Our target is a polymerase beta nucleotidyltransferase domain-containing protein from Eubacteriales: MEQSIVIKNLANILEQSNISYHFDASTSVFIHGIDFEMDDIDIVFMYSEREKVKEVFKDYKMSLSERVCEIGLEYFFIEVEGQQVHCLFYESSKAINQDEFNKDAEVLLIDGQKMMVQSLEFYLKYSRDKQKLKPRIREYLAQR

We start from this 67-residue minibinder: SAFDVLYQHFERFIDFLIEAENDPEKKEKLEKLKVEVTEEMDNKFDGDLEEFRAFVAKFNKKLKEIV

Predicted complex (target, then binder):
Amino acid sequence: MEQSIVIKNLANILEQSNISYHFDASTSVFIHGIDFEMDDIDIVFMYSEREKVKEVFKDYKMSLSERVCEIGLEYFFIEVEGQQVHCLFYESSKAINQDEFNKDAEVLLIDGQKMMVQSLEFYLKYSRDKQKLKPRIREYLAQR
Amino acid sequence: SAFDVLYQHFERFIDFLIEAENDPEKKEKLEKLKVEVTEEMDNKFDGDLEEFRAFVAKFNKKLKEIV
Repeated sequence: MEQSIVIKNLANILEQSNISYHFDASTSVFIHGIDFEMDDIDIVFMYSEREKVKEVFKDYKMSLSERVCEIGLEYFFIEVEGQQVHCLFYESSKAINQDEFNKDAEVLLIDGQKMMVQSLEFYLKYSRDKQKLKPRIREYLAQR
Repeated sequence: SAFDVLYQHFERFIDFLIEAENDPEKKEKLEKLKVEVTEEMDNKFDGDLEEFRAFVAKFNKKLKEIV
């Protein structure tokens, strides 16, 4: 299934489940309408949503969870309609509350579907300086 | 890529620690640590997750010495 259709379907499921999320990294850039070839679909959640996300996607193929570091990051992958979806969870509630989580994202409406999407400003701030998408994002922002 | 997502959130996490720190001396040490992180990560060119995990472990040790 095409990535744009899978993204729309994922957003519908997550919104109907009242899950705190946003599409992240290159996925967020793709949703904003910047044209490039994307690999994985990337989604970030509040850690409090971890069990709910597992329940909502229980019928999909799911990897074991892994911890990246002691800073409270956990992730796993799910396969949705032939697409690999990277699910990342913040474990630390002291550093990130709902208001701070929401500041990293913006609300978009894509073909009638509400989506929570990482802001392009966040991408510019927190991606590596050498990231290829940064010049394209700056050009996109300059034109709107 | 998984590496790019994890990198973004690692850097974001350091900024949360800086914002939450009330001690100006610790805050300055965290800001210097952030600069060191971003410089070292920008020099890594293949986005290897194992290298990222090793780097984060090294960094967590330095972080614990500050906070």

Let's walk around the site. The binder's first helix lies between the target's strand residues V44, Y75 and L88 and its helical residues F122 and Y126, beside the D24–A25 loop. Helix 2 and the following loop meet the target's charged R128–K130 stretch, while helix 3 reaches its E66 and E70. Every structure and outcome here reflects a computational view of the interface, with nothing measured in a lab. Each step changes the best binder so far, the incumbent.

## Step 1: R12Y

With R12Y, the complex is predicted to hold about as before. This helix 1 arginine forms salt bridges with target E100 and D104. Tyrosine trades them for contact with Y90 and a hydrogen bond to the E100 backbone, staying against F122 and Y126. The trade seems even, and we keep arginine.

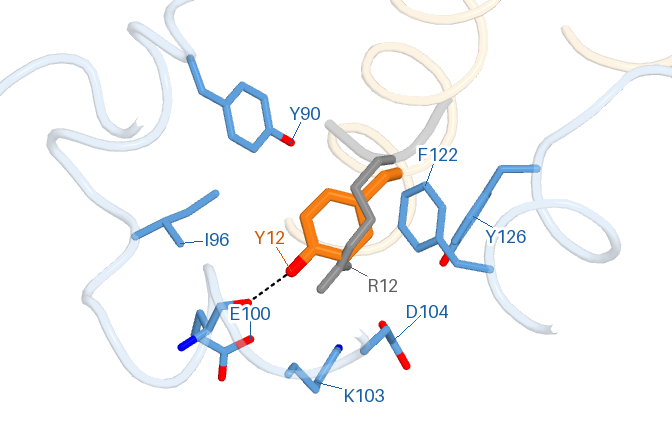
R12Y, with the old side chain gray, the new one orange, and target residues including Y90, E100 and D104 blue. In every panel, a dashed line is a polar contact in that particular model; the discussion ignores those that don't recur across predictions.

## Step 2: L6F/F10N

The change is L6F/F10N, and the modelled hold is neither tighter nor looser. Phenylalanine keeps leucine's contacts with target Y75 and L88 and adds I71 and L73, while asparagine at 10 nearly lets go of I71. Hydrophobic gain and loss may cancel, and neither change stays.

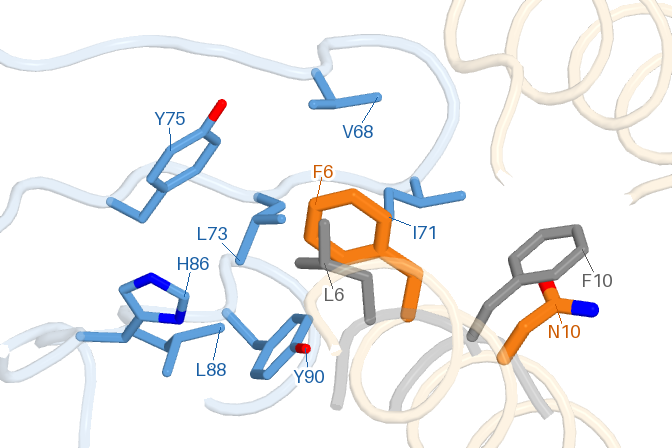
L6F/F10N among target I71, L73, Y75 and L88.

## Step 3: A2I/E11M/D42E

Set against the incumbent, A2I/E11M/D42E shows superior predicted binding. Where alanine only grazes the target's sheet, isoleucine rests against Y75, H86 and L88. The longer acid at binder position 42 adds backbone hydrogen bonds with target K130, while methionine at 11 eases away from Y126. Better burial or longer reach could explain the gain, and all three changes go forward.

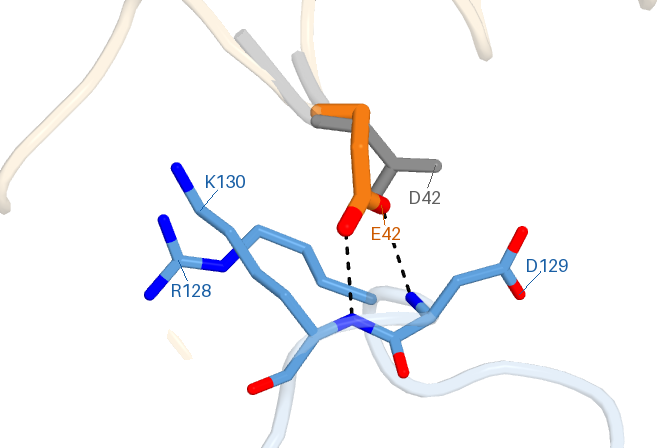
The binder's D42E beside target R128, D129 and K130.

## Step 4: Y7V

After Y7V, the complex is expected to be about as stable. Tyrosine lies along target Y126, S127 and R128, whereas valine only brushes that stretch. Binder M41 now meets R128, perhaps compensating. We keep tyrosine.

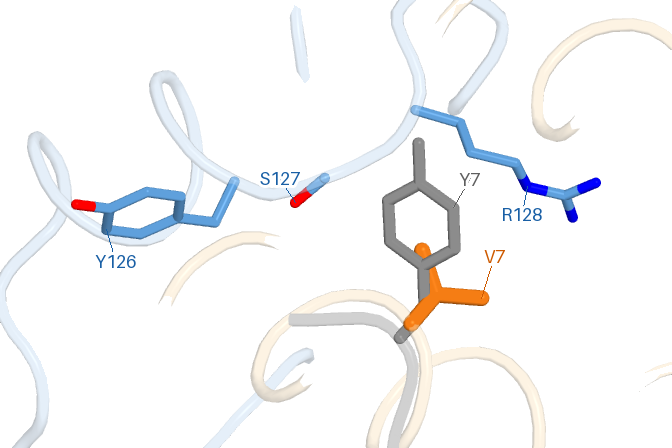
Y7V beside target Y126, S127 and R128.

## Step 5: V5L

Next is V5L, and the predicted hold is tighter. Leucine retains valine's contacts with target A25, D42 and L88 and also reaches D24. Its extra carbon plausibly fills the space between loop and sheet better, even though binder Q8 loses a hydrogen bond to target S127. We adopt leucine.

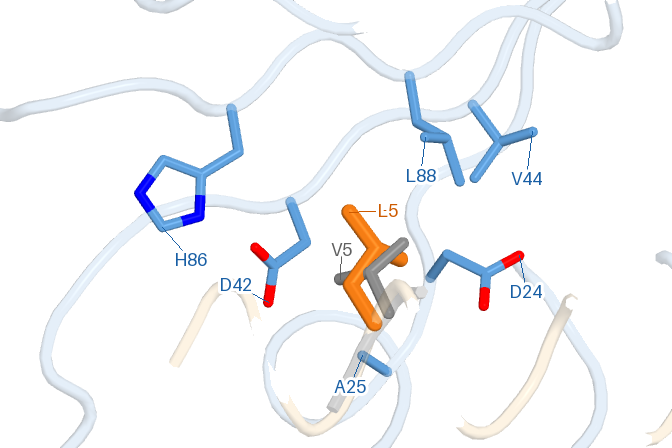
V5L among target D24, A25, D42 and L88.

## Step 6: Q8F/D15L/T38R

Compared with the incumbent, Q8F/D15L/T38R is predicted to bind far more weakly. Leucine at 15 forfeits a salt bridge to target K125 and a hydrogen bond to Y126, and binder R12 loses its bridge to target E100. These polar losses may outweigh phenylalanine's added contact with target F122 and the new arginine's bridge to D129. We cannot separate the changes, and we drop all three.

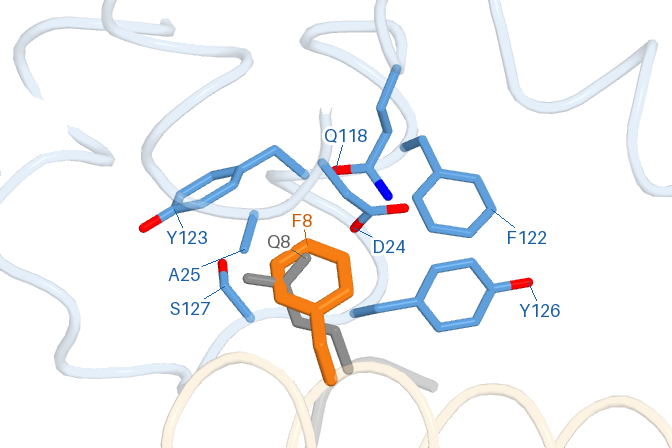
Q8F among target A25, F122, Y123 and Y126.

## Step 7: E42R

With E42R, the modelled complex holds much as before. Arginine turns a like-charge encounter with target D129 into a salt bridge, but gives up glutamate's hydrogen bonds to the D129 and K130 backbone. Matching the charge apparently just repays that loss, so glutamate stays.

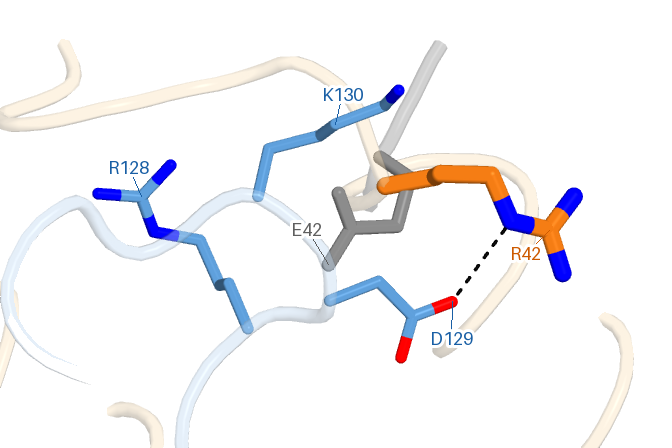
E42R beside target R128, D129 and K130.

## Step 8: H9Y/R12Y/N60S

Now take H9Y/R12Y/N60S: the computed hold is essentially unchanged. Tyrosine at 9 keeps histidine's hydrogen bond to target D24 and swaps the one to Y90 for Q118. Position 12 again exchanges a salt bridge for aromatic contact, and serine at 60 still touches target E70. These look like even trades, and none is kept.

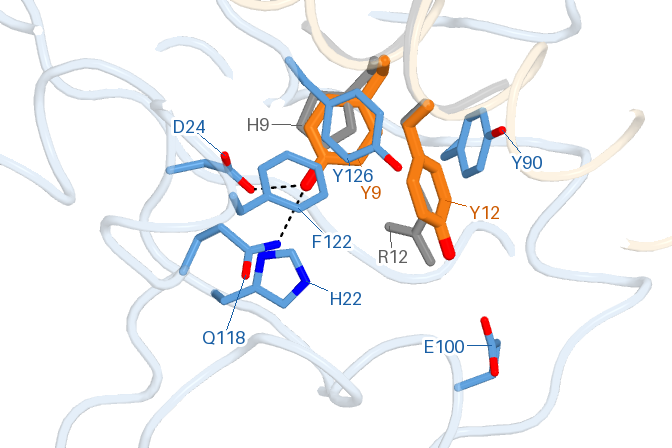
H9Y/R12Y among target D24, Y90, E100 and Q118.

## Step 9: V56A

Against the incumbent, V56A is indistinguishable in predicted binding. Valine on helix 3 touches target V68, E70 and I71, while alanine scarcely reaches V68. Either this patch contributes little, or new hydrogen bonds from binder N43 and K44 compensate. Valine remains.

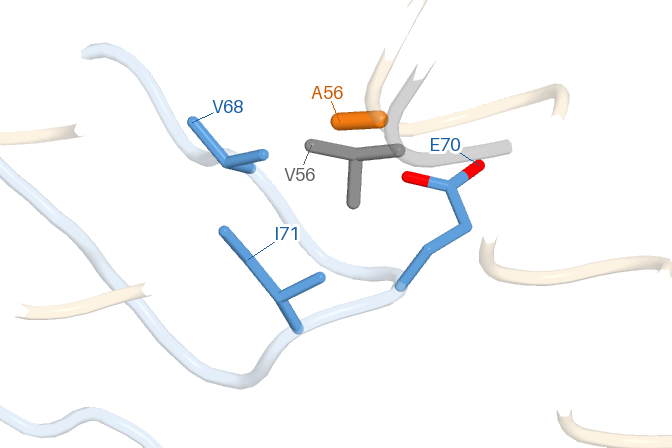
V56A near target V68, E70 and I71.

## Step 10: D4E/Q8F/R53N

Owing to D4E/Q8F/R53N, the complex is predicted to weaken. Asparagine at 53 abandons arginine's salt bridge to target E66 and hydrogen bonds to R67 and Y75. Glutamate at 4 gains hydrogen bonds, but loses the bridge to target R128 and approaches the target's acidic D42. Phenylalanine at 8 leaves target Y126 for Q118 and F122. Poorer charge pairing is a plausible cause, and the incumbent stands.

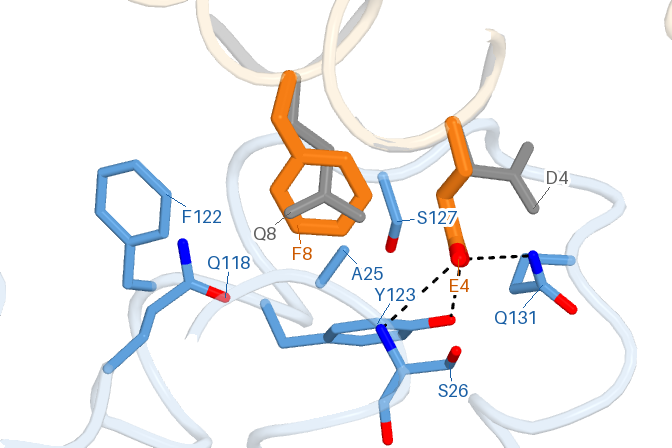
D4E/Q8F among target A25, S26, F122, Y123 and Q131.

## Step 11: R12L/E42Q/N60V

The change is R12L/E42Q/N60V, and the expected hold is no tighter or looser. Leucine loses the bridge to target E100 but sits against Y90, F122 and Y126, suggesting those rings accept plain hydrocarbon too. Glutamine removes the like charge near target D129 but loses a hydrogen bond to K130, and valine maintains contact with E70. We keep none of them.

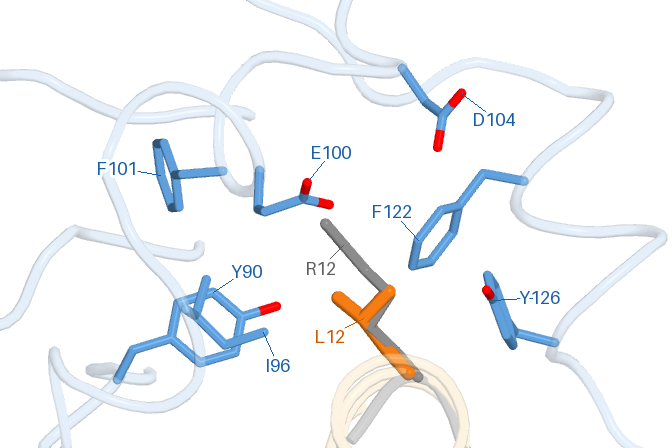
R12L near target Y90, E100, F122 and Y126.

## Step 12: H9Y/F45E

Set beside the incumbent, H9Y/F45E comes out superior in modelled binding. Tyrosine loses histidine's hydrogen bond to target Y90, preserves the one to D24, and extends to hydrophobic L73 and I96. Binder loop position 45 makes no lasting contact before or after. It is tempting to credit the larger ring, but H9Y brings no gain with different partners in step 8. Both changes go forward.

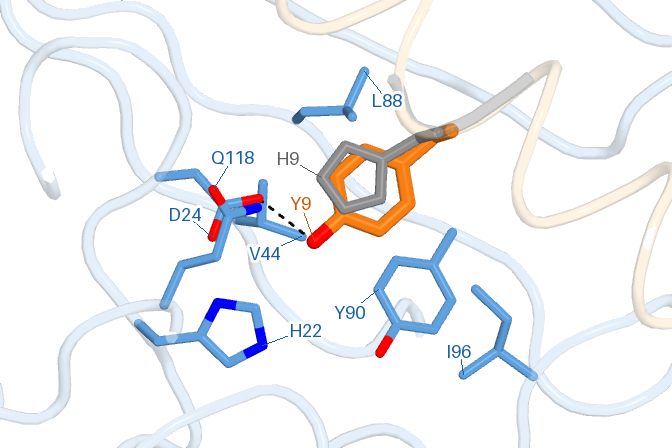
H9Y among target D24, V44, L88, Y90 and I96.

## Step 13: L6G/Q8M/E42D

With L6G/Q8M/E42D, the computed complex weakens. Glycine removes leucine's contact with target Y75 and may destabilize helix 1. Methionine touches more of the target but lacks glutamine's hydrogen bond to Q118. The shorter acid at 42 loses its backbone hydrogen bonds while remaining near negatively charged target D129. Any of these could contribute, and we discard the set.

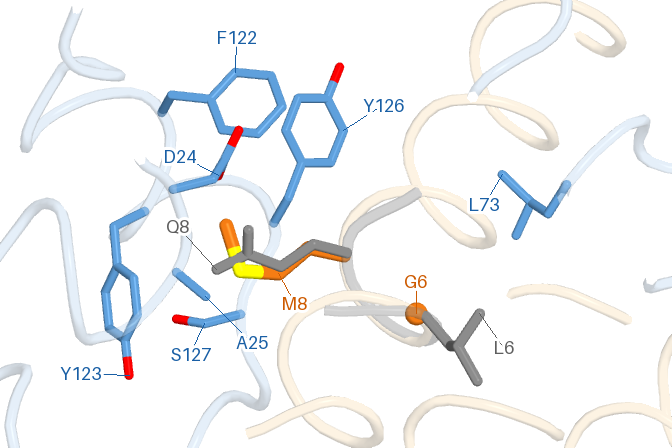
L6G/Q8M near target A25, L73, F122 and Y126.

## Step 14: Q8L/F13M/E42Y

Take Q8L/F13M/E42Y: the predicted hold stays level. Leucine gives up the hydrogen bond to target Q118 and settles against A25, Y123, Y126 and S127, so glutamine seems dispensable. Methionine keeps target I71 and swaps A95 for C69. Tyrosine at 42 sheds both glutamate's hydrogen bonds and its charge conflict, possibly another even trade. The incumbent stays.

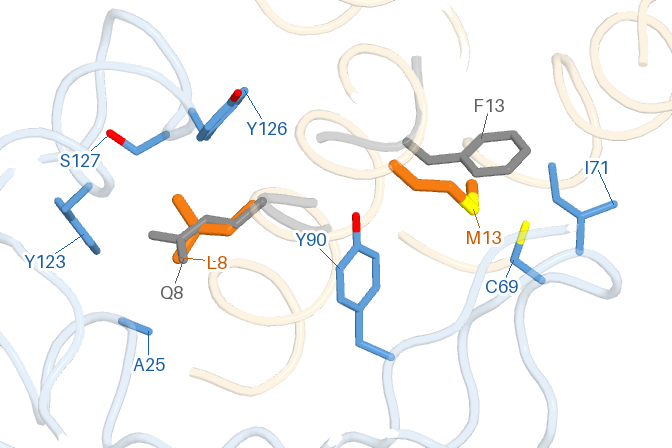
Q8L/F13M near target A25, C69, I71 and Y123.

## Step 15: K44I

The K44I variant matches the incumbent in predicted binding. This binder loop residue hydrogen bonds through its backbone to target R128 and K130, and isoleucine preserves the R128 bond. That may be why the side chain matters little. We keep lysine.

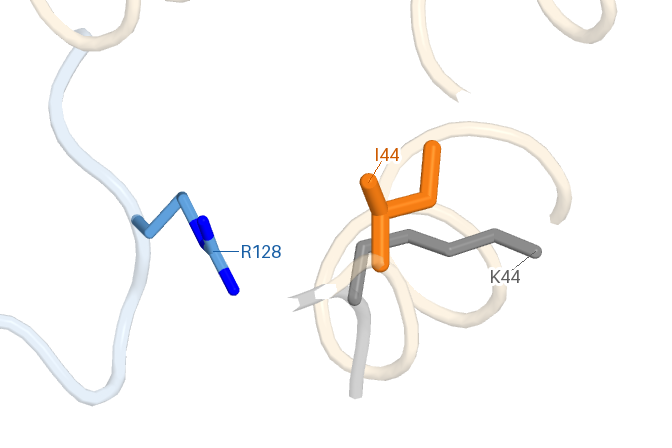
K44I beside target R128.

## Step 16: Y7V/R12Y/F16I

Owing to Y7V/R12Y/F16I, the complex is predicted to strengthen. Tyrosine at 12 gives up the bridges to target E100 and D104 and adds Y90 to its aromatic neighbours. Valine at 7 retains only target R128, and isoleucine at 16 leaves A95 to skim S92. Y7V and R12Y are each neutral alone in earlier backgrounds, and the contacts don't really explain this gain. We keep all three.

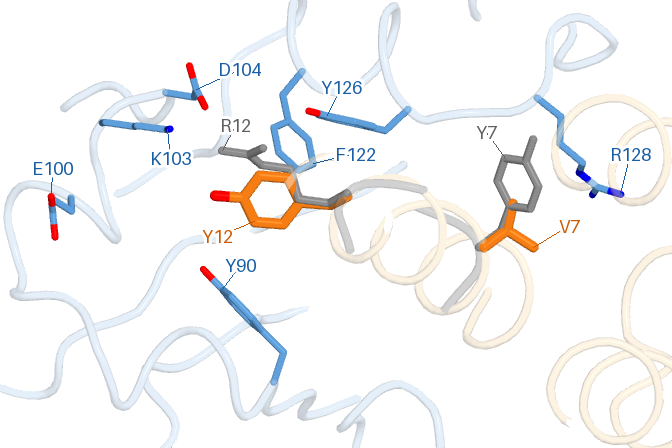
Y7V/R12Y near target Y90, F122, Y126 and R128.

## The resulting design

The overall best carries A2I/V5L/Y7V/H9Y/E11M/R12Y/F16I/D42E/F45E. Its interface is confidently modelled, and its predicted binding is far better than the starting design's.

Here is its sequence: SIFDLLVQYFMYFIDILIEAENDPEKKEKLEKLKVEVTEEMENKEDGDLEEFRAFVAKFNKKLKEIV

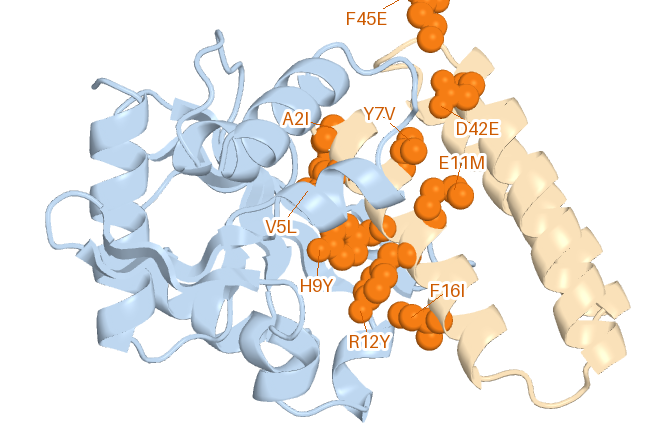
The whole final complex, with the target pale blue, the binder pale orange and side chains that differ from the start as orange spheres.

So what does this target want? The predictions favor a first helix with a well-filled hydrophobic face. Leucine at 5, between target D24 and L88, has the cleanest evidence. Isoleucine at 2 against the sheet, tyrosine at 9 bonding to target D24, and tyrosine at 12 among the aromatic rings are favored within combinations.

Around that face, the predictions favor keeping polar anchors: aspartate at 4 for target R128, aspartate at 15 for K125 and Y126, and arginine at 53 for E66. Glutamate at 42 reaches the target loop's backbone, though arginine does about as well. Binder positions 7, 44 and 56 appear tolerant.

They argue against removing those anchors, and against glycine at 6 or phenylalanine at 8, with the caution that each of these warnings comes from changes made together.